Shaping a minibinder to a thioredoxin domain

The surface covered here belongs to a bacterial thioredoxin domain-containing protein. It takes in a helix bearing a proline, a tyrosine and an arginine, a nearby pair of lysines, an aromatic strand and an asparagine-rich loop. The 82-residue binder lies across it with two helices and an N-terminal loop. All structures and binding outcomes are computer predictions, not measurements.

Target: MKYLKILLALVLLSIETQAQKIEDFTLLSVTDKSTFTLSKSKGKYVALHFLLKTECPYCIRHTSEYFEKANSLQNVIQVFIKPDEEKEIKEWVSKLKSSNSLPIYQDLNAKLADQFKIPNGYQFHGQVVHYPAMILLNENGEVVFRYIGKNNSDRFSFDQLKAKIVELDGLK

Starting binder: QNRIPVTLEEILSWIRKALRDYEEQAEEIERLARTGAGITEAELEQKAEDLIDNVEHIAREAEHDLELWAREEWERRHHHHQ

Folding the sequences together gives this model.
């Protein structure tokens, strides 16, 4: 009888510790040479947007919408990540349809995307291109939500992210 | 809801670039098959299977992108009738 309460407490602790802790990482922005380091973002949500190689018009639409609306969700750090070479990313940025801009970070050959287990989609220029994804990390750097697109147009919208943040804040 | 439109030309340009890359891969597979240069039969078959998988993926993506474009274009043209 006395050990059941201890066992239940250990099970509850195990459930809480199942939240994924992510190894620290640093990404370099191609557009302004700034860096993003996960451990330096504590205290805010982080939305990691794993975008596709340059030829995807839905990456343009997704990123442009986020750039326009980002000021209405200031407790979330928006991190846009592309697997392309620097020249390709710079050309892609010139196609963005937004009056605002945020840094575009490079994950060359999608190494960080692989660490987040984002599934592979197709091959382009000899490289595997993953499905589009958004990974949401909480204020402690733990993964709390994953959105994996089923195709190039299937993206987690800005309004969906706002609703998700309200939901997550309500659970605290 | 001021969604930035994706144009038919943007979709087709992306599809054409992907298909051009796969055409180059098909030419390389044909060359390896003809010469046998440093490749096993199993490795050549795997390259052919990978190419087929890539072509099928791009075809499914193109179908979806074109259907979505058509739906969004229809909505834009008929929004004022509701």
């Amino acid at each position: 009888m006395k050990y059941l309460k201890i066992l239940l407490a250990l099970v509850l602790l195990s459930i809480e510790t199942q939240a994924q802790k992510i190894e620290d990482f640093t990404l370099l922005s191609v557009t302004d040479k700034s860096t993003f380091t996960l451990s330096k973002s504590k205290g805010k949500y982080v939305a990691l947007h794993f975008l596709l190689k340059t030829e995807c018009p839905y990456c343009i639409r997704h990123t442009s919408e986020y750039f326009e609306k980002a000021n209405s969700l200031q407790n979330v750090i928006q991190v846009f990540i592309k697997p392309d070479e620097e020249k390709e990313i710079k050309e892609w940025v010139s196609k963005l349809k937004s009056s605002n801009s945020l840094p575009i970070y490079q994950d060359l050959n999608a190494k960080l995307a692989d660490q987040f287990k984002i599934p592979n989609g197709y091959q382009f220029h000899g490289q595997v291109v993953h499905y589009p994804a958004m990974i949401l990390l909480n204020e402690n750097g733990e993964v709390v939500f994953r959105y994996i697109g089923k195709n190039n147009s299937d993206r987690f919208s800005f309004d969906q992210l706002k609703a998700k943040i309200v939901e997550l804040d309500g659970l605290k | 809801q001021n969604r930035i439109p994706v144009t038919l030309e943007e979709i087709l340009s992306w599809i054409r670039k992907a298909l051009r890359d796969y055409e180059e891969q098909a030419e390389e597979i044909e060359r390896l098959a003809r010469t046998g240069a440093g490749i096993t039969e199993a490795e050549l078959e795997q390259k052919a299977e990978d190419l087929i998988d890539n072509v099928e993926h791009i075809a499914r993506e193109a179908e979806h992108d074109l259907e979505l474009w058509a739906r969004e274009e229809w909505e834009r043209r008929h929004h004022h009738h509701q």

Each trial changes the reference, the best design so far, which is initially the starting binder.

1. K17W and H57I alter both binder helices. K17 touches target E55 and sits near the like-charged K95, while H57 lies against target G121, Y122 and Y131, hydrogen-bonding to the G121 backbone. Predicted effect on affinity: detrimental. No reliable placement emerges. Isoleucine cannot make that hydrogen bond, but either change could be responsible.

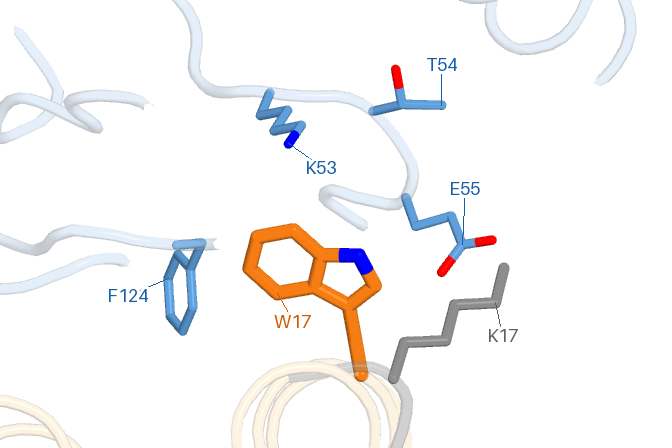
K17W near target E55 and F124, with the old side chain gray, the new one orange and target residues blue. These views use one predicted model apiece and draw its polar contacts as dashes; the description keeps to bonds found in a majority of the models.

2. K17Y replaces the same lysine beside target E55, and D65E lengthens a binder aspartate resting on target Y58. Introducing the pair decreases predicted affinity. The model cannot place this variant with confidence. An aromatic may suit position 17 poorly, though neither ring is tested alone.

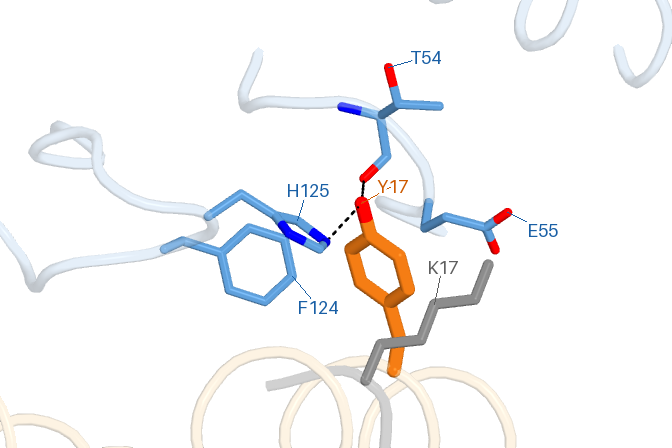
K17Y with target T54, E55, F124 and H125.

3. E61D shortens a binder glutamate that touches target N151 and hydrogen-bonds to both the backbone and side chain of N152. The variant is predicted to engage the target about as strongly as the reference, which stays. D61 only grazes N152, but binder D65 gains a hydrogen bond there, perhaps compensating.

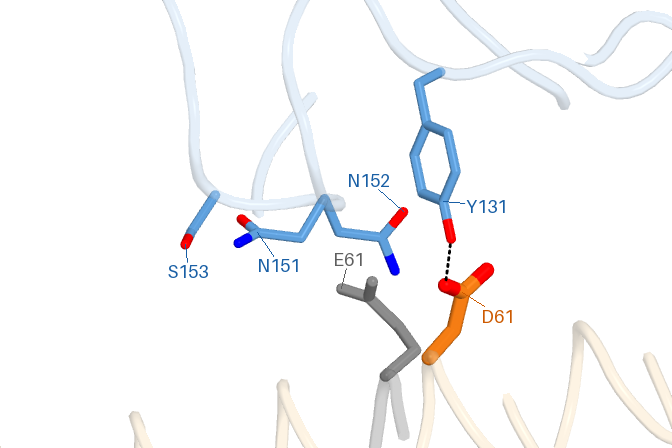
E61D with target Y131, N151, N152 and S153.

4. R3I and P5K change the binder's loop. R3 leans on target R61 despite their shared charge, and P5 has no lasting contact. For this variant, the modelled interface binds worse, and its position is uncertain. Losing proline may loosen the loop, or position 3 may need a positive charge.

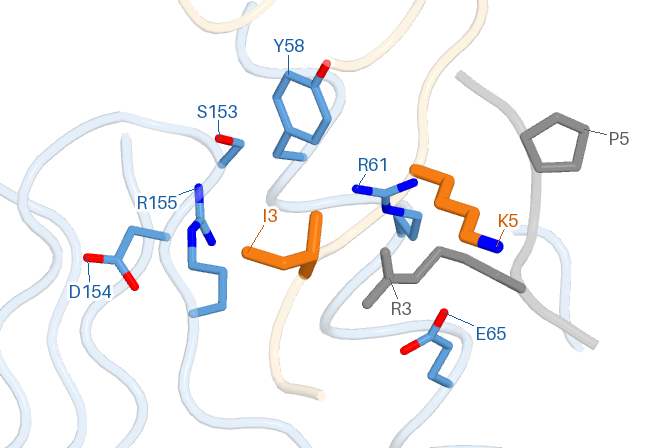
R3I and P5K overlaid on the reference pose, near target Y58, R61 and E65.

5. P5E replaces that same proline, while Y22F removes the binder hydroxyl that hydrogen-bonds to the backbone of target Q123. The mutant should bind less avidly than the reference. It has no dependable binding geometry. Both proline replacements fare badly, suggesting that loop stiffness matters, but each has a companion change.

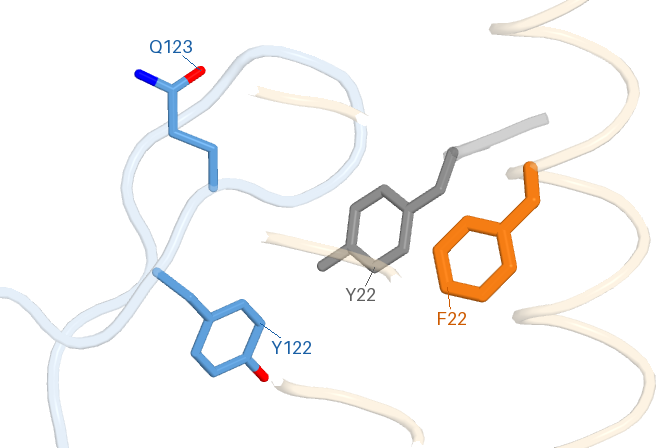
Y22F beside target Y122 and Q123.

6. V6Q changes a binder valine nestled against target P57, Y58 and R61. N54T changes a binder asparagine hydrogen-bonded to the backbone of target Q123. Expected effect on affinity: detrimental. The placement becomes unclear. Glutamine may be too long and polar for the valine's niche, and threonine may also contribute.

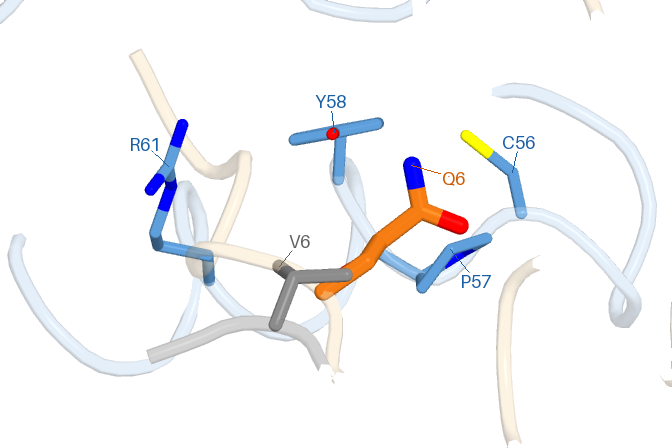
V6Q overlaid on the reference pose, with target C56, P57, Y58 and R61.

7. L68A and E72N alter the binder's second helix, where L68 rests on target Y58 and E72 forms a salt bridge with target R61. Introducing them lowers computed affinity. No trustworthy complex results. Alanine offers the ring less hydrophobic surface and asparagine lacks a charge, so either could hurt.

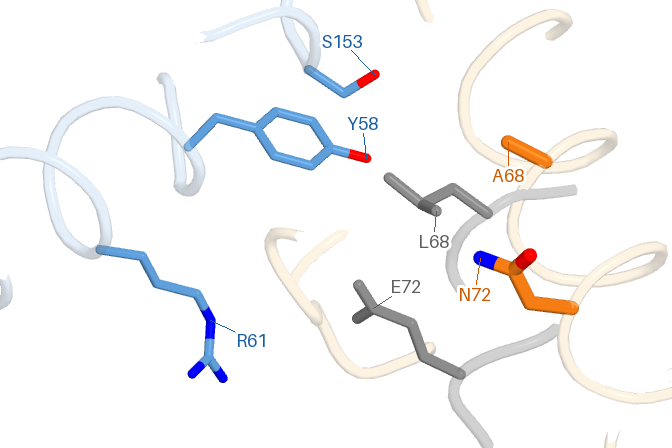
L68A and E72N with target Y58, R61 and S153.

8. E72W changes only the binder glutamate paired with target R61. The variant is predicted to engage the target less strongly than the reference. Although its placement is unresolved, this single change shows that position 72 matters, plausibly because tryptophan adds bulk and cannot form the salt bridge.

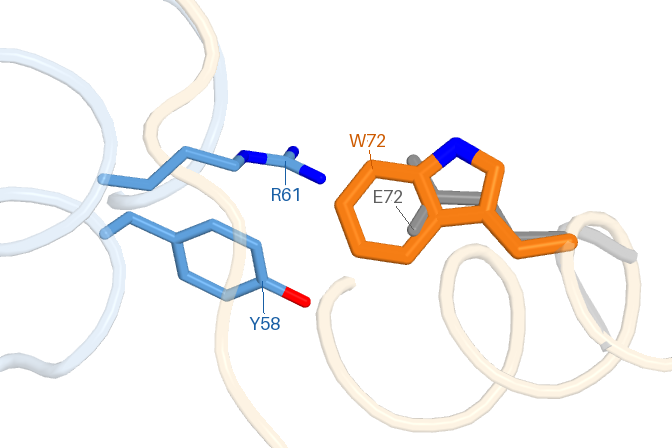
E72W overlaid on the reference pose, beside target Y58 and R61.

9. H57Y enlarges the binder residue against target G121, Y122 and Y131, while E72D shortens the partner of target R61. For this variant, the predicted interface binds worse, with no convincing arrangement. Aspartate keeps the charge but may lack the reach, or tyrosine may crowd the target's strand.

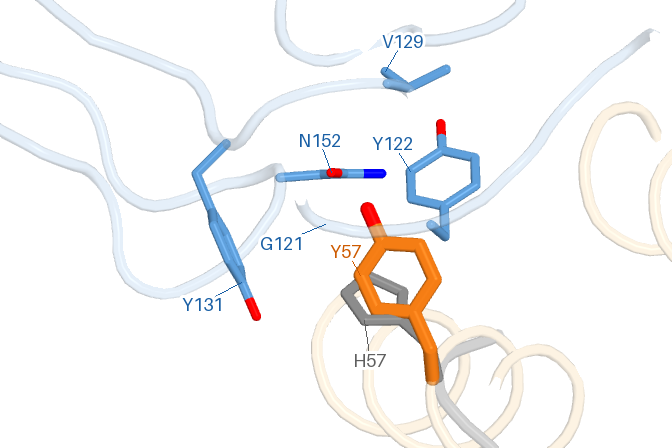
H57Y overlaid on the reference pose, with target G121, Y122, Y131 and N152.

10. V6Y replaces the binder valine on target P57, Y58 and R61, and E61L replaces the glutamate bonded to target N152. The mutant should bind less avidly than the reference. Its docking is uncertain. Both larger residues tried at position 6 may fit poorly, though here leucine also gives up hydrogen bonding.

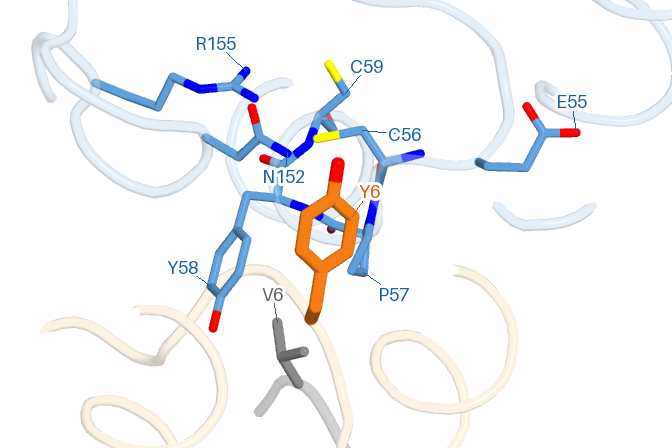
V6Y overlaid on the reference pose, near target P57, Y58 and N152.

11. R3K and I4M return to the binder's loop, where R3 touches target R61 and I4 touches target K97. Effect on affinity: essentially none expected, so the reference stays. The binder shifts, with K3 brushing target E65 and the M4 backbone hydrogen-bonding to target R61. Three hydrogen bonds to the backbone of target Q123 and H125 disappear, possibly offsetting the gains.

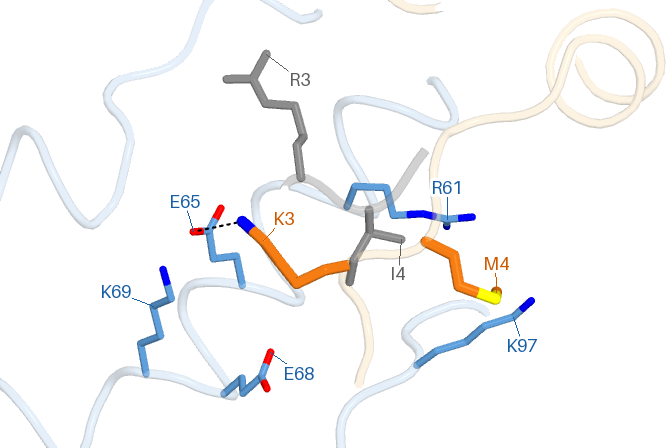
R3K and I4M near target R61, E65 and K97, with the old binder overlaid on the new pose.

12. E10D shortens a binder glutamate that touches target P57 and forms a salt bridge with target K97. Introducing it increases predicted affinity, making this the reference. D10 stays on P57 but loses the bridge in this model. Binder I4 gains a backbone hydrogen bond to target R61, and binder Q25 meets target H125, while some other hydrogen bonds vanish. The shorter chain may let the binder settle differently.

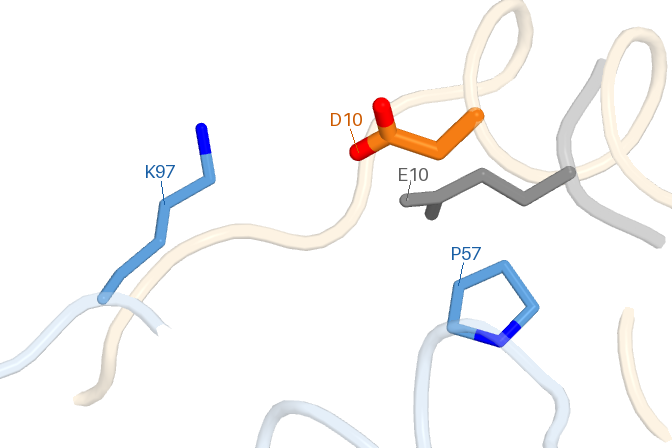
E10D with target P57 and K97.

13. H64R and D65N change neighbors on the binder: H64 touches target N151, and D65 now touches target C56 and Y58. The variant is predicted to engage the target more strongly than the reference, and replaces it. Both positions keep their partners, while binder I4 gains target S64 and E65, and binder I11 reaches target P57. A neutral amide may suit Y58 better than an acid, but the credit cannot be divided.

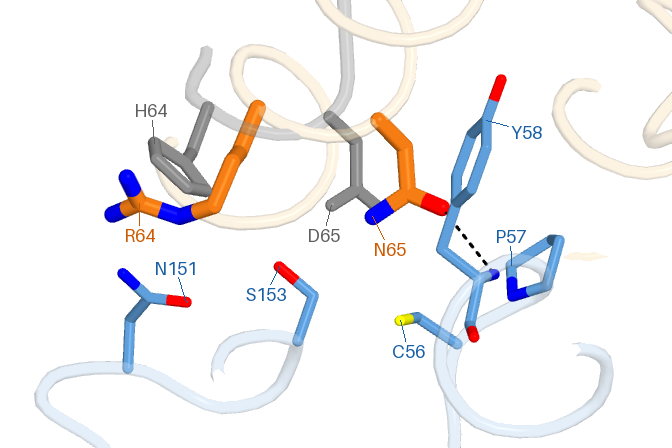
H64R and D65N with target C56, P57, Y58 and N151.

14. K17E and N54E add two acids to the binder. K17 now has only slight contact with target K95, and N54 lies against target F124. For this variant, the modelled interface binds better, and both changes carry forward. E17 forms a salt bridge with K95, while E54 stays on F124. Turning repulsion into attraction, which neither aromatic at 17 could do, is a likely reason, although E54 may contribute.

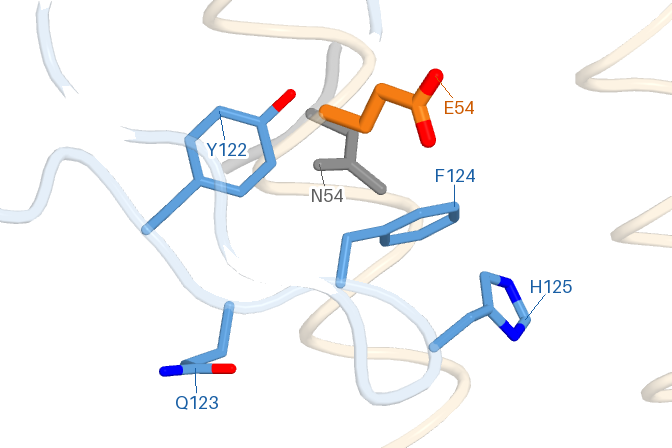
N54E with target Y122, Q123, F124 and H125.

15. R3S removes a binder arginine that now forms a salt bridge with target E65, near target R61. L51I changes a binder residue without a regular target partner. The mutant should bind far less avidly than the reference. S3 touches R61, but the bridge is gone and binder I4 loses its hold on target R61 and S64. I51 makes no lasting contact. A long, positive residue at 3 may anchor the loop, consistent with the lysine and isoleucine trials.

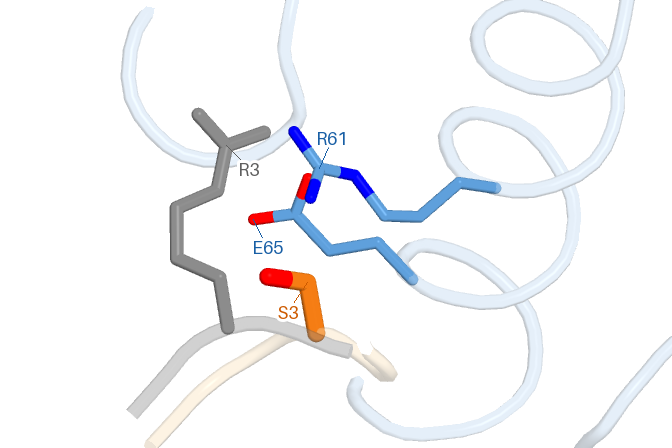
R3S with target R61 and E65.

16. L68I reshapes the binder side chain resting on target Y58. Effect on affinity: little or none expected, and leucine stays. I68 still meets the ring, although binder N65 and E72 lose hydrogen bonds to that residue. Similar hydrophobic bulk apparently suffices.

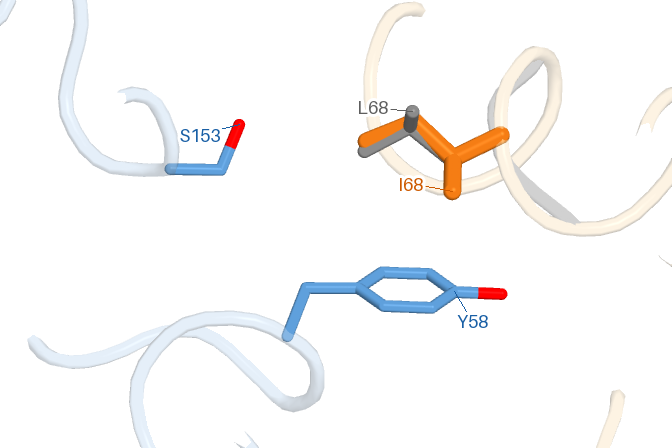
L68I beside target Y58 and S153.

17. I58F and R60K sit on the binder's second helix, where I58 just skims target T54 and R60 has no consistent target contact. Introducing them raises predicted affinity, and the variant becomes the reference. Neither new residue touches the target steadily, and binder H57 loses a hydrogen bond to target N152, so the contacts do not explain the gain.

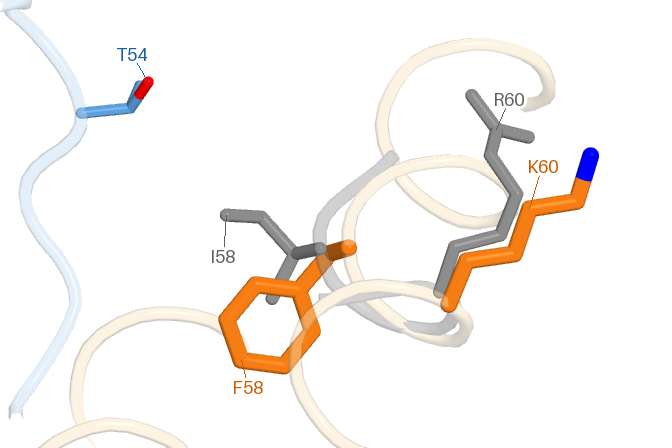
I58F and R60K with target T54.

The best design overall comes from trial 17 and carries E10D, K17E, N54E, I58F, R60K, H64R and D65N. Its interface is confidently modelled, and its predicted binding is far better than the starting binder's.

Final binder: QNRIPVTLEDILSWIREALRDYEEQAEEIERLARTGAGITEAELEQKAEDLIDEVEHFAKEAERNLELWAREEWERRHHHHQ

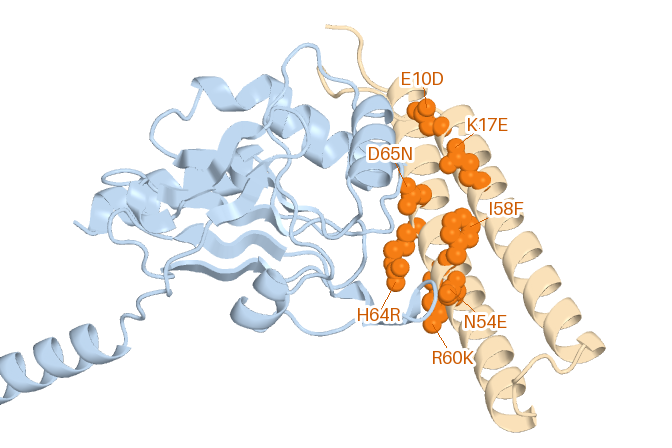
The final complex, with the target pale blue, the binder pale orange and side chains that differ from the start as orange spheres.

What does this target want? The predictions favor close cover of its P57 and Y58. Binder V6, D10, I11 and W14 surround the proline, while N65, L68, W69 and E72 meet the tyrosine. A compact hydrophobic residue appears to suit position 6, and leucine or isoleucine suits 68.

Around that center, they favor complementary charges: binder R3 with target E65, E17 with target K95, E72 with target R61, and D10 with target K97, a bridge present in the final model. Polar side chains serve the remaining surface, with binder D21, Q25 and E54 hydrogen-bonding to target H125, and E61 to target N152. Binder H57 and R64 rest on target Y122 and N151, respectively.

The predictions argue against replacing binder E72, especially with tryptophan. More tentatively, since these changes come in pairs, they disfavor removing the positive charge at 3, losing P5, enlarging V6, replacing H57 or putting an aromatic at 17.